# An antibody Fv against SphR, substitution by substitution

Let us begin with a tryptophan. It sits where a helix gives way to a tyrosine-rich loop, near a helix studded with arginines. This is our site on the alkaline phosphatase synthesis transcriptional regulatory protein SphR, whose sequence here may cover just one domain. Every structure and binding outcome we discuss is a computer prediction, and none has been measured.

Our target: MAIRDGKTVDLTAKEYDLIELLMRNPRRVYSRENLMNVVWGYAYAGDYRTVDVHIRRLREKLEKNPAEPEYIMTKWGVGYYFKG

Our starting antibody Fv: VH: QVQLQQSGPELVRPGASVKISCKASGYTSDVVIVNWVKQRPGQGLEWIGWIDPEDGKPKYNEKFKGKATLTVDKSSSTAFMQLSSLTSEDSAVYFCATVDDSGHQYWGQGTTVTVSS VL: DIVMTQAAFSNPVTLGTSASISCRSSKSLVYSDGNNALYWYLQRPGQSPQLLIYRASYRASGVPDRFSGSGSGTDFALRISRVEAEDVGVYYCGQNLQDTTTFGTGTKLELK

Co-folded model of the target and the binder:
Amino acid sequence: MAIRDGKTVDLTAKEYDLIELLMRNPRRVYSRENLMNVVWGYAYAGDYRTVDVHIRRLREKLEKNPAEPEYIMTKWGVGYYFKG
Amino acid sequence: QVQLQQSGPELVRPGASVKISCKASGYTSDVVIVNWVKQRPGQGLEWIGWIDPEDGKPKYNEKFKGKATLTVDKSSSTAFMQLSSLTSEDSAVYFCATVDDSGHQYWGQGTTVTVSS
Amino acid sequence: DIVMTQAAFSNPVTLGTSASISCRSSKSLVYSDGNNALYWYLQRPGQSPQLLIYRASYRASGVPDRFSGSGSGTDFALRISRVEAEDVGVYYCGQNLQDTTTFGTGTKLELK
Repeated sequence: MAIRDGKTVDLTAKEYDLIELLMRNPRRVYSRENLMNVVWGYAYAGDYRTVDVHIRRLREKLEKNPAEPEYIMTKWGVGYYFKG
Repeated sequence: QVQLQQSGPELVRPGASVKISCKASGYTSDVVIVNWVKQRPGQGLEWIGWIDPEDGKPKYNEKFKGKATLTVDKSSSTAFMQLSSLTSEDSAVYFCATVDDSGHQYWGQGTTVTVSS
Repeated sequence: DIVMTQAAFSNPVTLGTSASISCRSSKSLVYSDGNNALYWYLQRPGQSPQLLIYRASYRASGVPDRFSGSGSGTDFALRISRVEAEDVGVYYCGQNLQDTTTFGTGTKLELK
């Protein structure tokens, strides 16, 4: 459970693991494959939409304006990172 | 035991609407994606769209925009698909299929929709 | 749209022999990180589809090792060694390179 702007924000286990990984390694850019392997594991049979879904969920839950994120960032053609 | 249970068969008139349910139970991992798939008799699989069950945000195959509406009810772990303005072309079996955080994919048993002339 | 092409029928096979099913996409399915967004499904008669192979070459949980996937880019194959009666059905390839999905038309595996 996390709090933003005085409101409680519920994160699923994988949402929490993903943002924790990104925040612990600020400015490190992870590819979708790296994130899937680290957070979901090397035997994960899903697809890369799983990563994109979780990034979008995190932005919706944690960013003031999800369309113009301040912290959970995309590096075009490379992956995602936490600005910090 | 994981189950993905769809609502029963529907016999409907042209021009009507139908709403198909897809209830998830027994999952040990959070569901990430709920896909919906159409299969006409003797035909292959056709993707309708998917929905994120956490925030209810859908993505549609352009062919099905205006025909299908995807929604979710988180409290009952149920996804829904409404088909509107039914024609004989909508007579098919409709499947829901989930992808969860463990990477398992489960398919519902299918819901037969028959649009009678 | 990415078009996925499959032949409607495989050559009929004898139990215990191998079969190969091909799939071709109209565009490369390679992600920017080198993996392929190609999936194989089996639909047995009267049943729902089931995932066999993800990302072109990895077997889904519970799928026997006699199923294997290969290929990259636009040309892919599913090989079934030691075909069993339960392998009869229609095999679909599917792609999810972006946030959409398209399926091939399906290839029916038949026994002699």

Binder residues are marked HC or LC, for heavy or light chain, and numbered sequentially along each chain. We compare each variant with the reference, the best design so far.

## HC Val31Leu + HC Lys57Asn

Predicted binding of the target improves after HC Val31Leu + HC Lys57Asn. In CDR-H2, the lysine holds its positive charge close to target Arg56; asparagine keeps the contact and plausibly relieves the repulsion. In CDR-H1, leucine preserves the backbone hydrogen bond to target Arg57, and neighbouring HC Val32 adds its own. We cannot divide the credit, and both substitutions enter the reference.

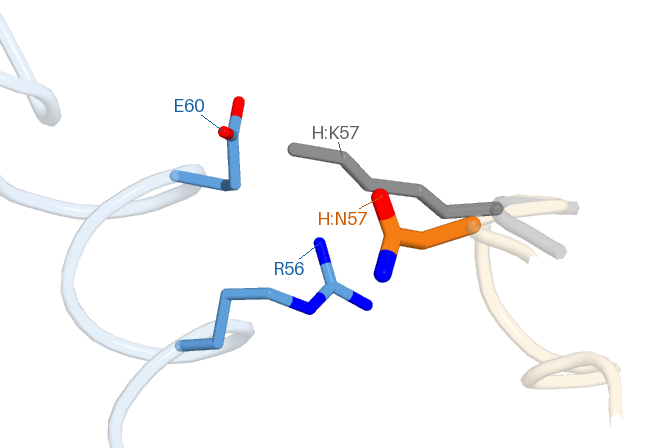
HC Lys57Asn beside target Arg56 and Glu60, with the old side chain gray, the new one orange and target residues blue. Dashes in these pictures mark polar contacts in a single prediction; the description keeps to bonds found in a majority of the models.

## HC Asn35Arg + HC Asp101Phe

In simulations, the HC Asn35Arg + HC Asp101Phe variant binds far less favorably than the reference. In CDR-H3, HC Asp101 normally hydrogen-bonds to target Trp40 and His54, which a phenylalanine side chain cannot do. HC Asn35 only grazes target Arg49, and arginine might bring repulsion there. The variant has no reliable modelled position on the target, so both explanations remain guesses.

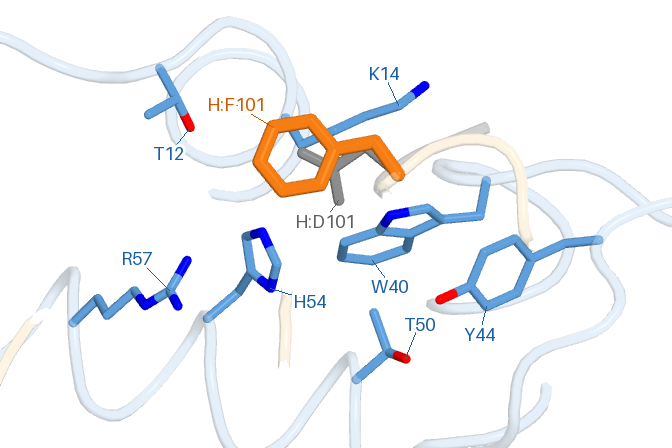
HC Asp101Phe with target Lys14, Trp40 and His54.

## HC Asp52Leu + LC Ser32Lys

Introduced into the binder, HC Asp52Leu + LC Ser32Lys gives a predicted affinity that is severely compromised. The CDR-H2 aspartate forms salt bridges with target Arg56 and Arg57, whereas leucine simply rests against target Val53. In CDR-L1, lysine still touches target Glu33 but loses the serine's hydrogen bonds to it. Either loss of polar pairing could be costly.

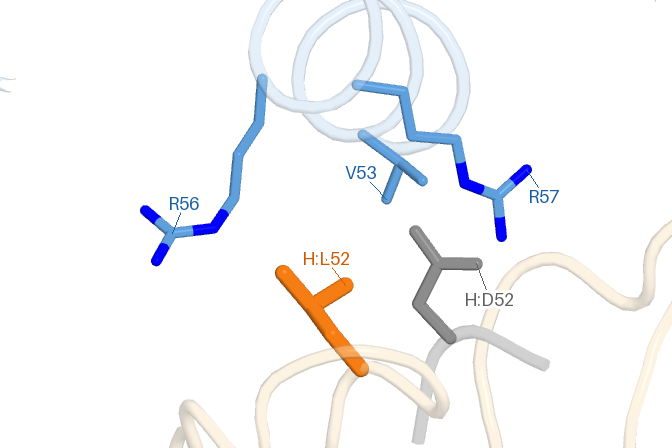
HC Asp52Leu with target Val53, Arg56 and Arg57.

## HC Asn57Tyr + LC Asn96Lys

It would seem that HC Asn57Tyr + LC Asn96Lys leaves predicted affinity about where it was. Tyrosine lies against target Arg56, as asparagine does. In CDR-L3, lysine turns a hydrogen bond with target Asp47 into a salt bridge, but also approaches positively charged target Arg49. Attraction and repulsion may cancel, and we keep the reference.

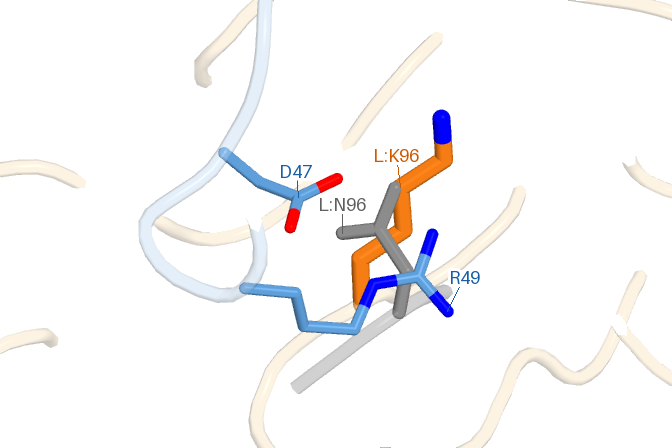
LC Asn96Lys with target Asp47 and Arg49.

## HC Asn57Glu + LC Arg55Trp

Modelled binding deteriorates sharply after HC Asn57Glu + LC Arg55Trp. Glutamate touches target Arg56 without forming a salt bridge. In CDR-L2, the arginine donates hydrogen bonds to the backbone of target Tyr42 and Tyr44; tryptophan instead bonds to the Gly46 backbone and leans on Tyr44 and Tyr48. HC Val32 also loses its bond to target Arg57, so the cost may be spread across the interface.

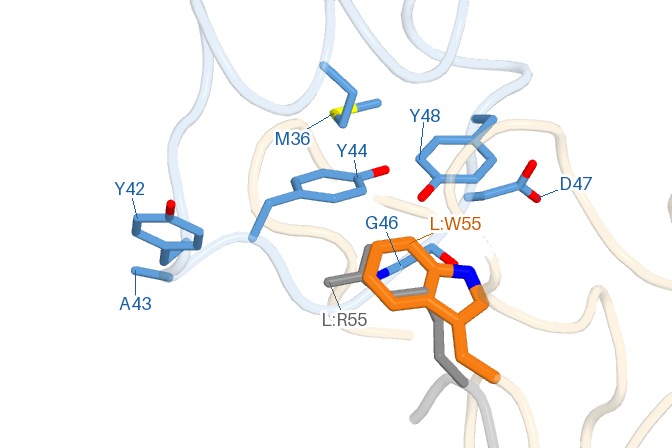
LC Arg55Trp with target Tyr42, Tyr44, Gly46 and Tyr48.

## HC Asp30Asn + HC Asp55Ser

In simulations, the HC Asp30Asn + HC Asp55Ser variant binds about as favorably as the reference, which stays. Asparagine keeps the CDR-H1 contact with target Thr12. Serine gives up a salt bridge to target Arg56, and HC Asp52 loses its own to that arginine. Perhaps pairing with Arg56 matters little, or new contacts with target Val53 and Arg49 compensate.

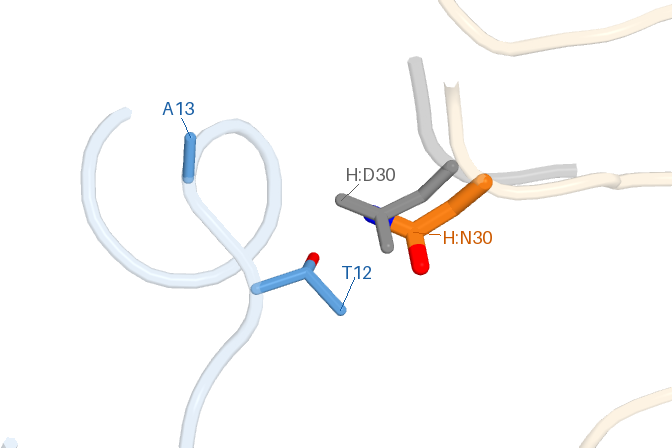
HC Asp30Asn beside target Thr12 and Ala13.

## LC Asn96Arg + LC Leu97Val

Together, LC Asn96Arg + LC Leu97Val give a computed affinity that is compromised. Like lysine before it, arginine gains a salt bridge to target Asp47 while approaching target Arg49. Valine, like leucine, hardly reaches target Arg32. Elsewhere, HC Glu54 loses its salt bridge to target Lys61. The local contacts do not explain why this pair fares worse than the lysine variant.

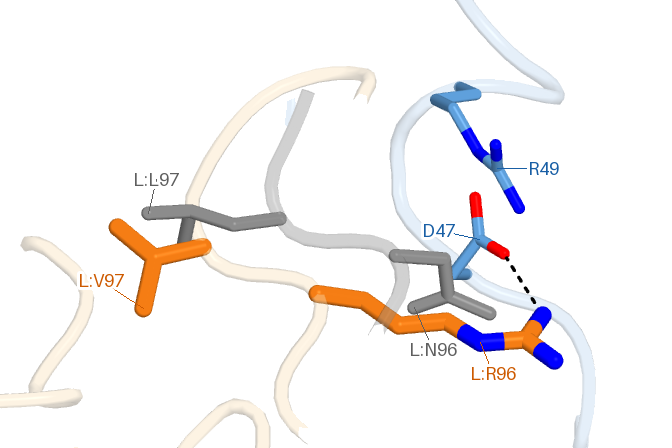
LC Asn96Arg + LC Leu97Val with target Asp47 and Arg49.

## LC Tyr31Arg + LC Arg55Tyr

It would seem that LC Tyr31Arg + LC Arg55Tyr leaves predicted affinity much lower. In CDR-L1, arginine replaces an aromatic ring against target Tyr48. The new LC Tyr55 bonds to the backbone of target Tyr44 and Gly46 rather than Tyr42 and Tyr44, while LC Tyr54 loses its bond to target Ala43. The added charge or the altered hold on the loop could be responsible.

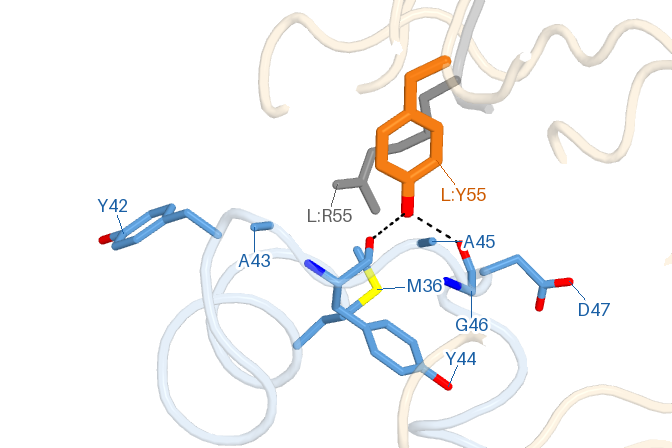
LC Arg55Tyr with target Tyr42, Ala43, Tyr44 and Gly46.

## HC Asp101Glu + LC Arg55Lys

Predicted binding deteriorates after HC Asp101Glu + LC Arg55Lys. Notice that both charges are preserved. The longer glutamate keeps the hydrogen bond to target His54, but now bonds to Trp40 through backbone. Lysine merely brushes the target loop, without arginine's hydrogen bonds. Side-chain geometry apparently matters at one or both positions.

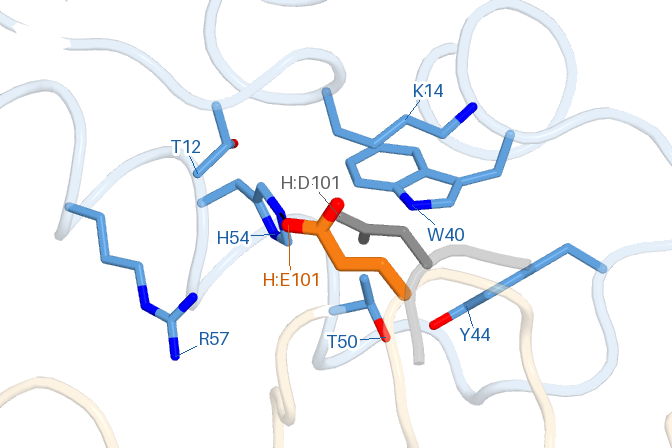
HC Asp101Glu with target Lys14, Trp40 and His54.

## HC Asp52Asn + LC Tyr54Trp

In simulations, the HC Asp52Asn + LC Tyr54Trp variant binds far less favorably than the reference. Asparagine has nearly aspartate's shape but no charge, and the salt bridges to target Arg56 and Arg57 disappear. In the LC framework, tryptophan covers target Tyr42 through Ala45 but forfeits the hydrogen bond to the Ala43 backbone. Broader coverage seems not to repay the lost polar interactions.

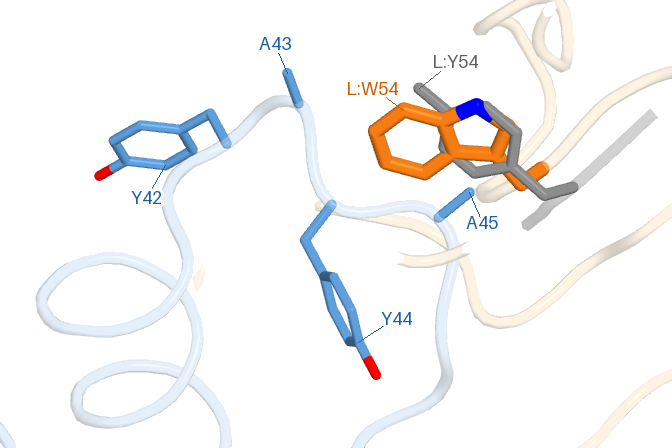
LC Tyr54Trp against target Tyr42, Ala43, Tyr44 and Ala45.

## HC Ile33Tyr + LC Ala60Tyr

Introduced into the binder, HC Ile33Tyr + LC Ala60Tyr gives a predicted affinity that is improved. In CDR-H1, isoleucine scarcely reaches the target; tyrosine lies against target Arg49 and hydrogen-bonds to both Arg49 and Asp47. A neutral hydroxyl can suit either charge. In CDR-L2, the other tyrosine reaches target Ala45, where alanine makes no lasting contact. Both plausibly fill unused space, and both join the reference.

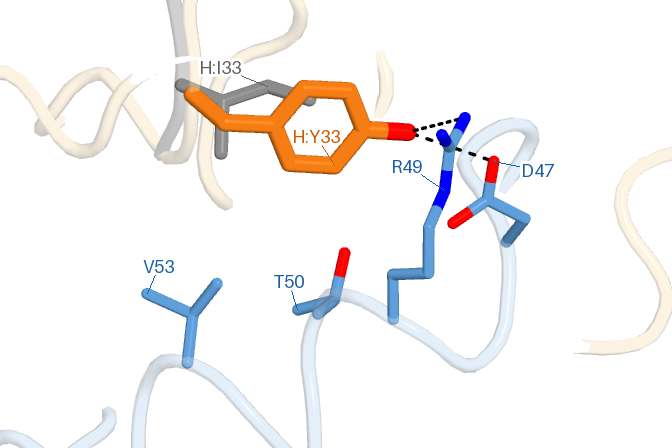
HC Ile33Tyr with target Asp47, Arg49, Thr50 and Val53.

## HC Asp55Leu + HC Asp101Asn

It would seem that HC Asp55Leu + HC Asp101Asn leaves predicted affinity higher. Leucine trades the salt bridge to target Arg56 for contact along Arg56, Arg57 and Glu60, whose carbon stems can offer a nonpolar surface. Asparagine keeps the hydrogen bonds to target Trp40 and His54, perhaps with a smaller penalty for shedding water than aspartate pays. We carry both forward without knowing their separate shares.

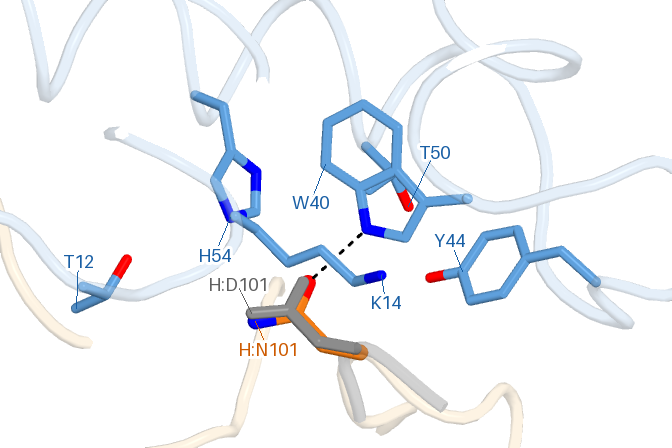
HC Asp101Asn with target Lys14, Trp40 and His54.

## LC Asn35Asp + LC Leu97Lys

Modelled binding remains comparable after LC Asn35Asp + LC Leu97Lys. In CDR-L1, a glancing contact moves from target Asn37 to Tyr42, while LC position 97 has no persistent partner with either side chain. These charges are probably too peripheral to matter much, and the reference stands.

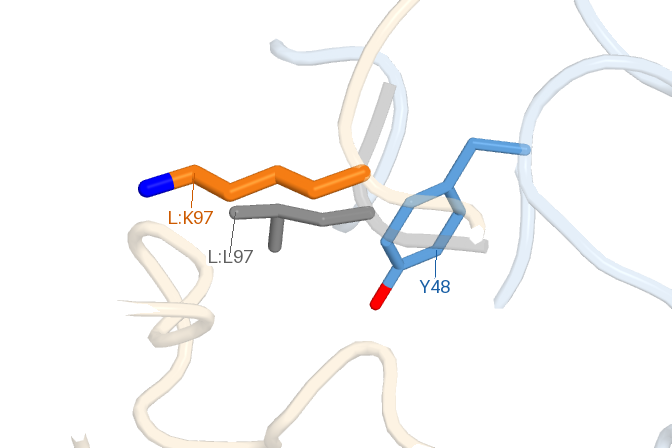
LC Leu97Lys shown with target Tyr48.

## HC Asp100Trp + LC Arg55Phe

In simulations, the HC Asp100Trp + LC Arg55Phe variant binds about as favorably as the reference, which we keep. In CDR-H3, tryptophan loses the aspartate's backbone hydrogen bond to target Tyr44 and finds no stable partner. Phenylalanine exchanges arginine's bonds to the loop for contact with target Gly46 and Tyr48. So LC Arg55 is replaceable in this setting, although the contacts do not explain why the losses cost so little.

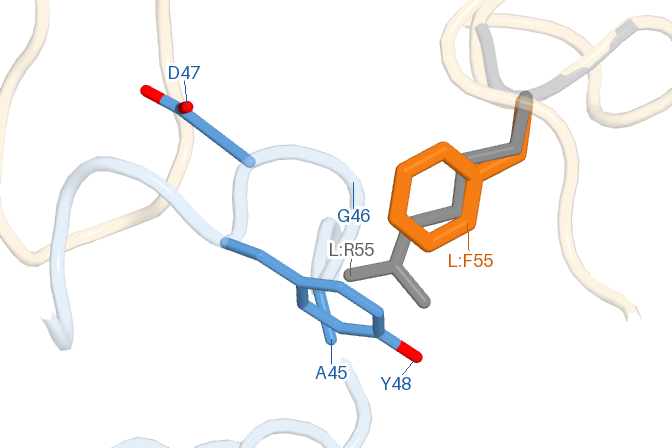
LC Arg55Phe with target Gly46 and Tyr48, the old binder superimposed on the new pose.

## HC Asp52Ser + LC Tyr31Arg

Together, HC Asp52Ser + LC Tyr31Arg give a computed affinity that is badly compromised. Serine loses the salt bridge to target Arg57. Arginine keeps the tyrosine's contact with target Tyr48, but leaves Glu33 and brings positive charge near Arg32. Both positions have figured in large predicted losses before, so either may contribute.

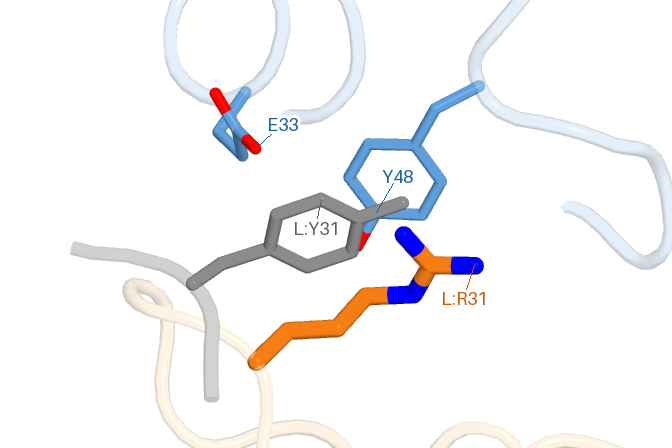
LC Tyr31Arg with target Glu33 and Tyr48.

## HC Asn101Leu + LC Tyr31Arg

It would seem that HC Asn101Leu + LC Tyr31Arg leaves predicted affinity far lower. Leucine is close to asparagine in size and still touches target Lys14, but cannot make its hydrogen bonds to Trp40 and His54. Arginine now forms a salt bridge with target Glu33, yet remains near Arg32. That bridge appears insufficient against the lost bonds and the repulsion.

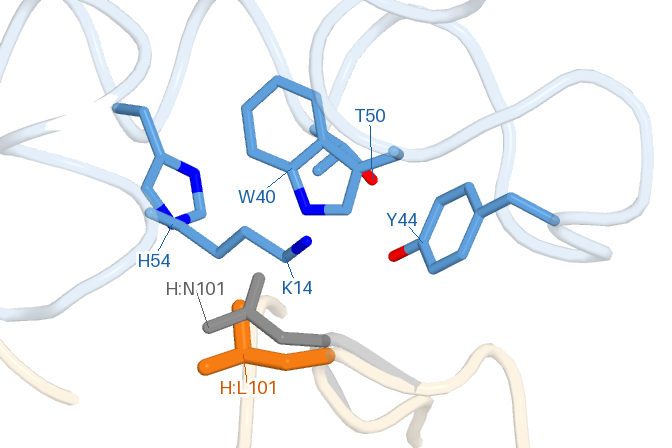
HC Asn101Leu with target Lys14, Trp40 and His54.

## LC Tyr31Asp + LC Gln98Ile

Predicted binding remains comparable after LC Tyr31Asp + LC Gln98Ile. Aspartate keeps the tyrosine's contacts and adds a hydrogen bond to target Tyr48, though its charge sits near target Glu33. In CDR-L3, isoleucine gains a backbone hydrogen bond to target Arg32, which glutamine only skims. Gains and losses may balance, suggesting that LC position 31 need not be aromatic. The reference stays.

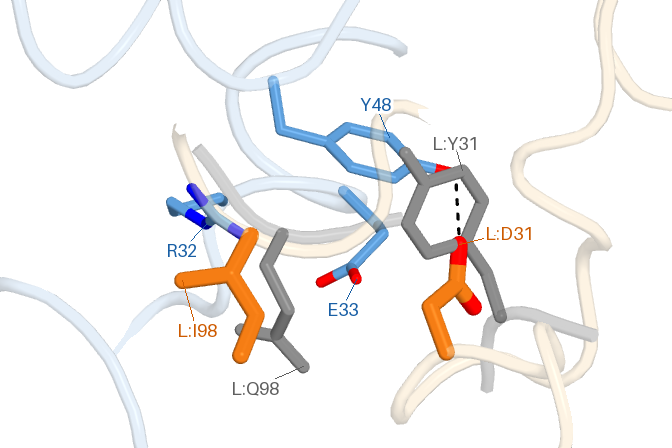
LC Tyr31Asp + LC Gln98Ile with target Arg32, Glu33 and Tyr48.

## What this target wants

Our best design carries HC Val31Leu + HC Ile33Tyr + HC Asp55Leu + HC Lys57Asn + HC Asp101Asn + LC Ala60Tyr. It is predicted to bind far better than the starting Fv, through a confidently modelled interface.

Its sequence: VH: QVQLQQSGPELVRPGASVKISCKASGYTSDLVYVNWVKQRPGQGLEWIGWIDPELGNPKYNEKFKGKATLTVDKSSSTAFMQLSSLTSEDSAVYFCATVDNSGHQYWGQGTTVTVSS VL: DIVMTQAAFSNPVTLGTSASISCRSSKSLVYSDGNNALYWYLQRPGQSPQLLIYRASYRYSGVPDRFSGSGSGTDFALRISRVEAEDVGVYYCGQNLQDTTTFGTGTKLELK

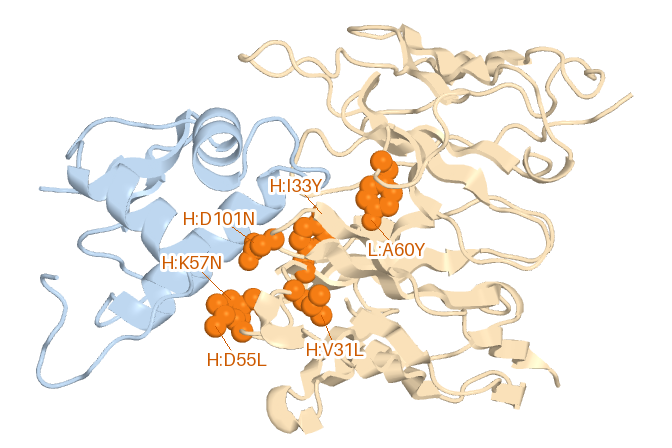
The final complex, with the target pale blue, the binder pale orange and side chains that differ from the start as orange spheres.

Because the substitutions come in pairs, our lessons about single positions are inferences. Along the target's arginine-rich helix, the predictions favor aspartate at HC 52, paired with target Arg57; every variant replacing it fares far worse. Beside it, they favor neutral side chains against target Arg56: leucine at HC 55 and asparagine at HC 57.

At the tryptophan where we began, target Trp40, and its neighbour His54, they favor a short hydrogen-bonding side chain at HC 101, with asparagine in the best design. Variants with glutamate, leucine or phenylalanine there all lose ground.

Around the target loop, they favor tyrosines: HC 33 at target Asp47 and Arg49, LC 60 at Ala45, and LC 54 at the Ala43 backbone. Arginine remains a sound choice at LC 55, although one phenylalanine variant matches it.

Finally, the predictions discourage arginine at LC 31, near target Arg32, and show no benefit from positive charge at LC 96, near target Arg49. Wherever this target puts an acid next to an arginine, a binder has to suit both.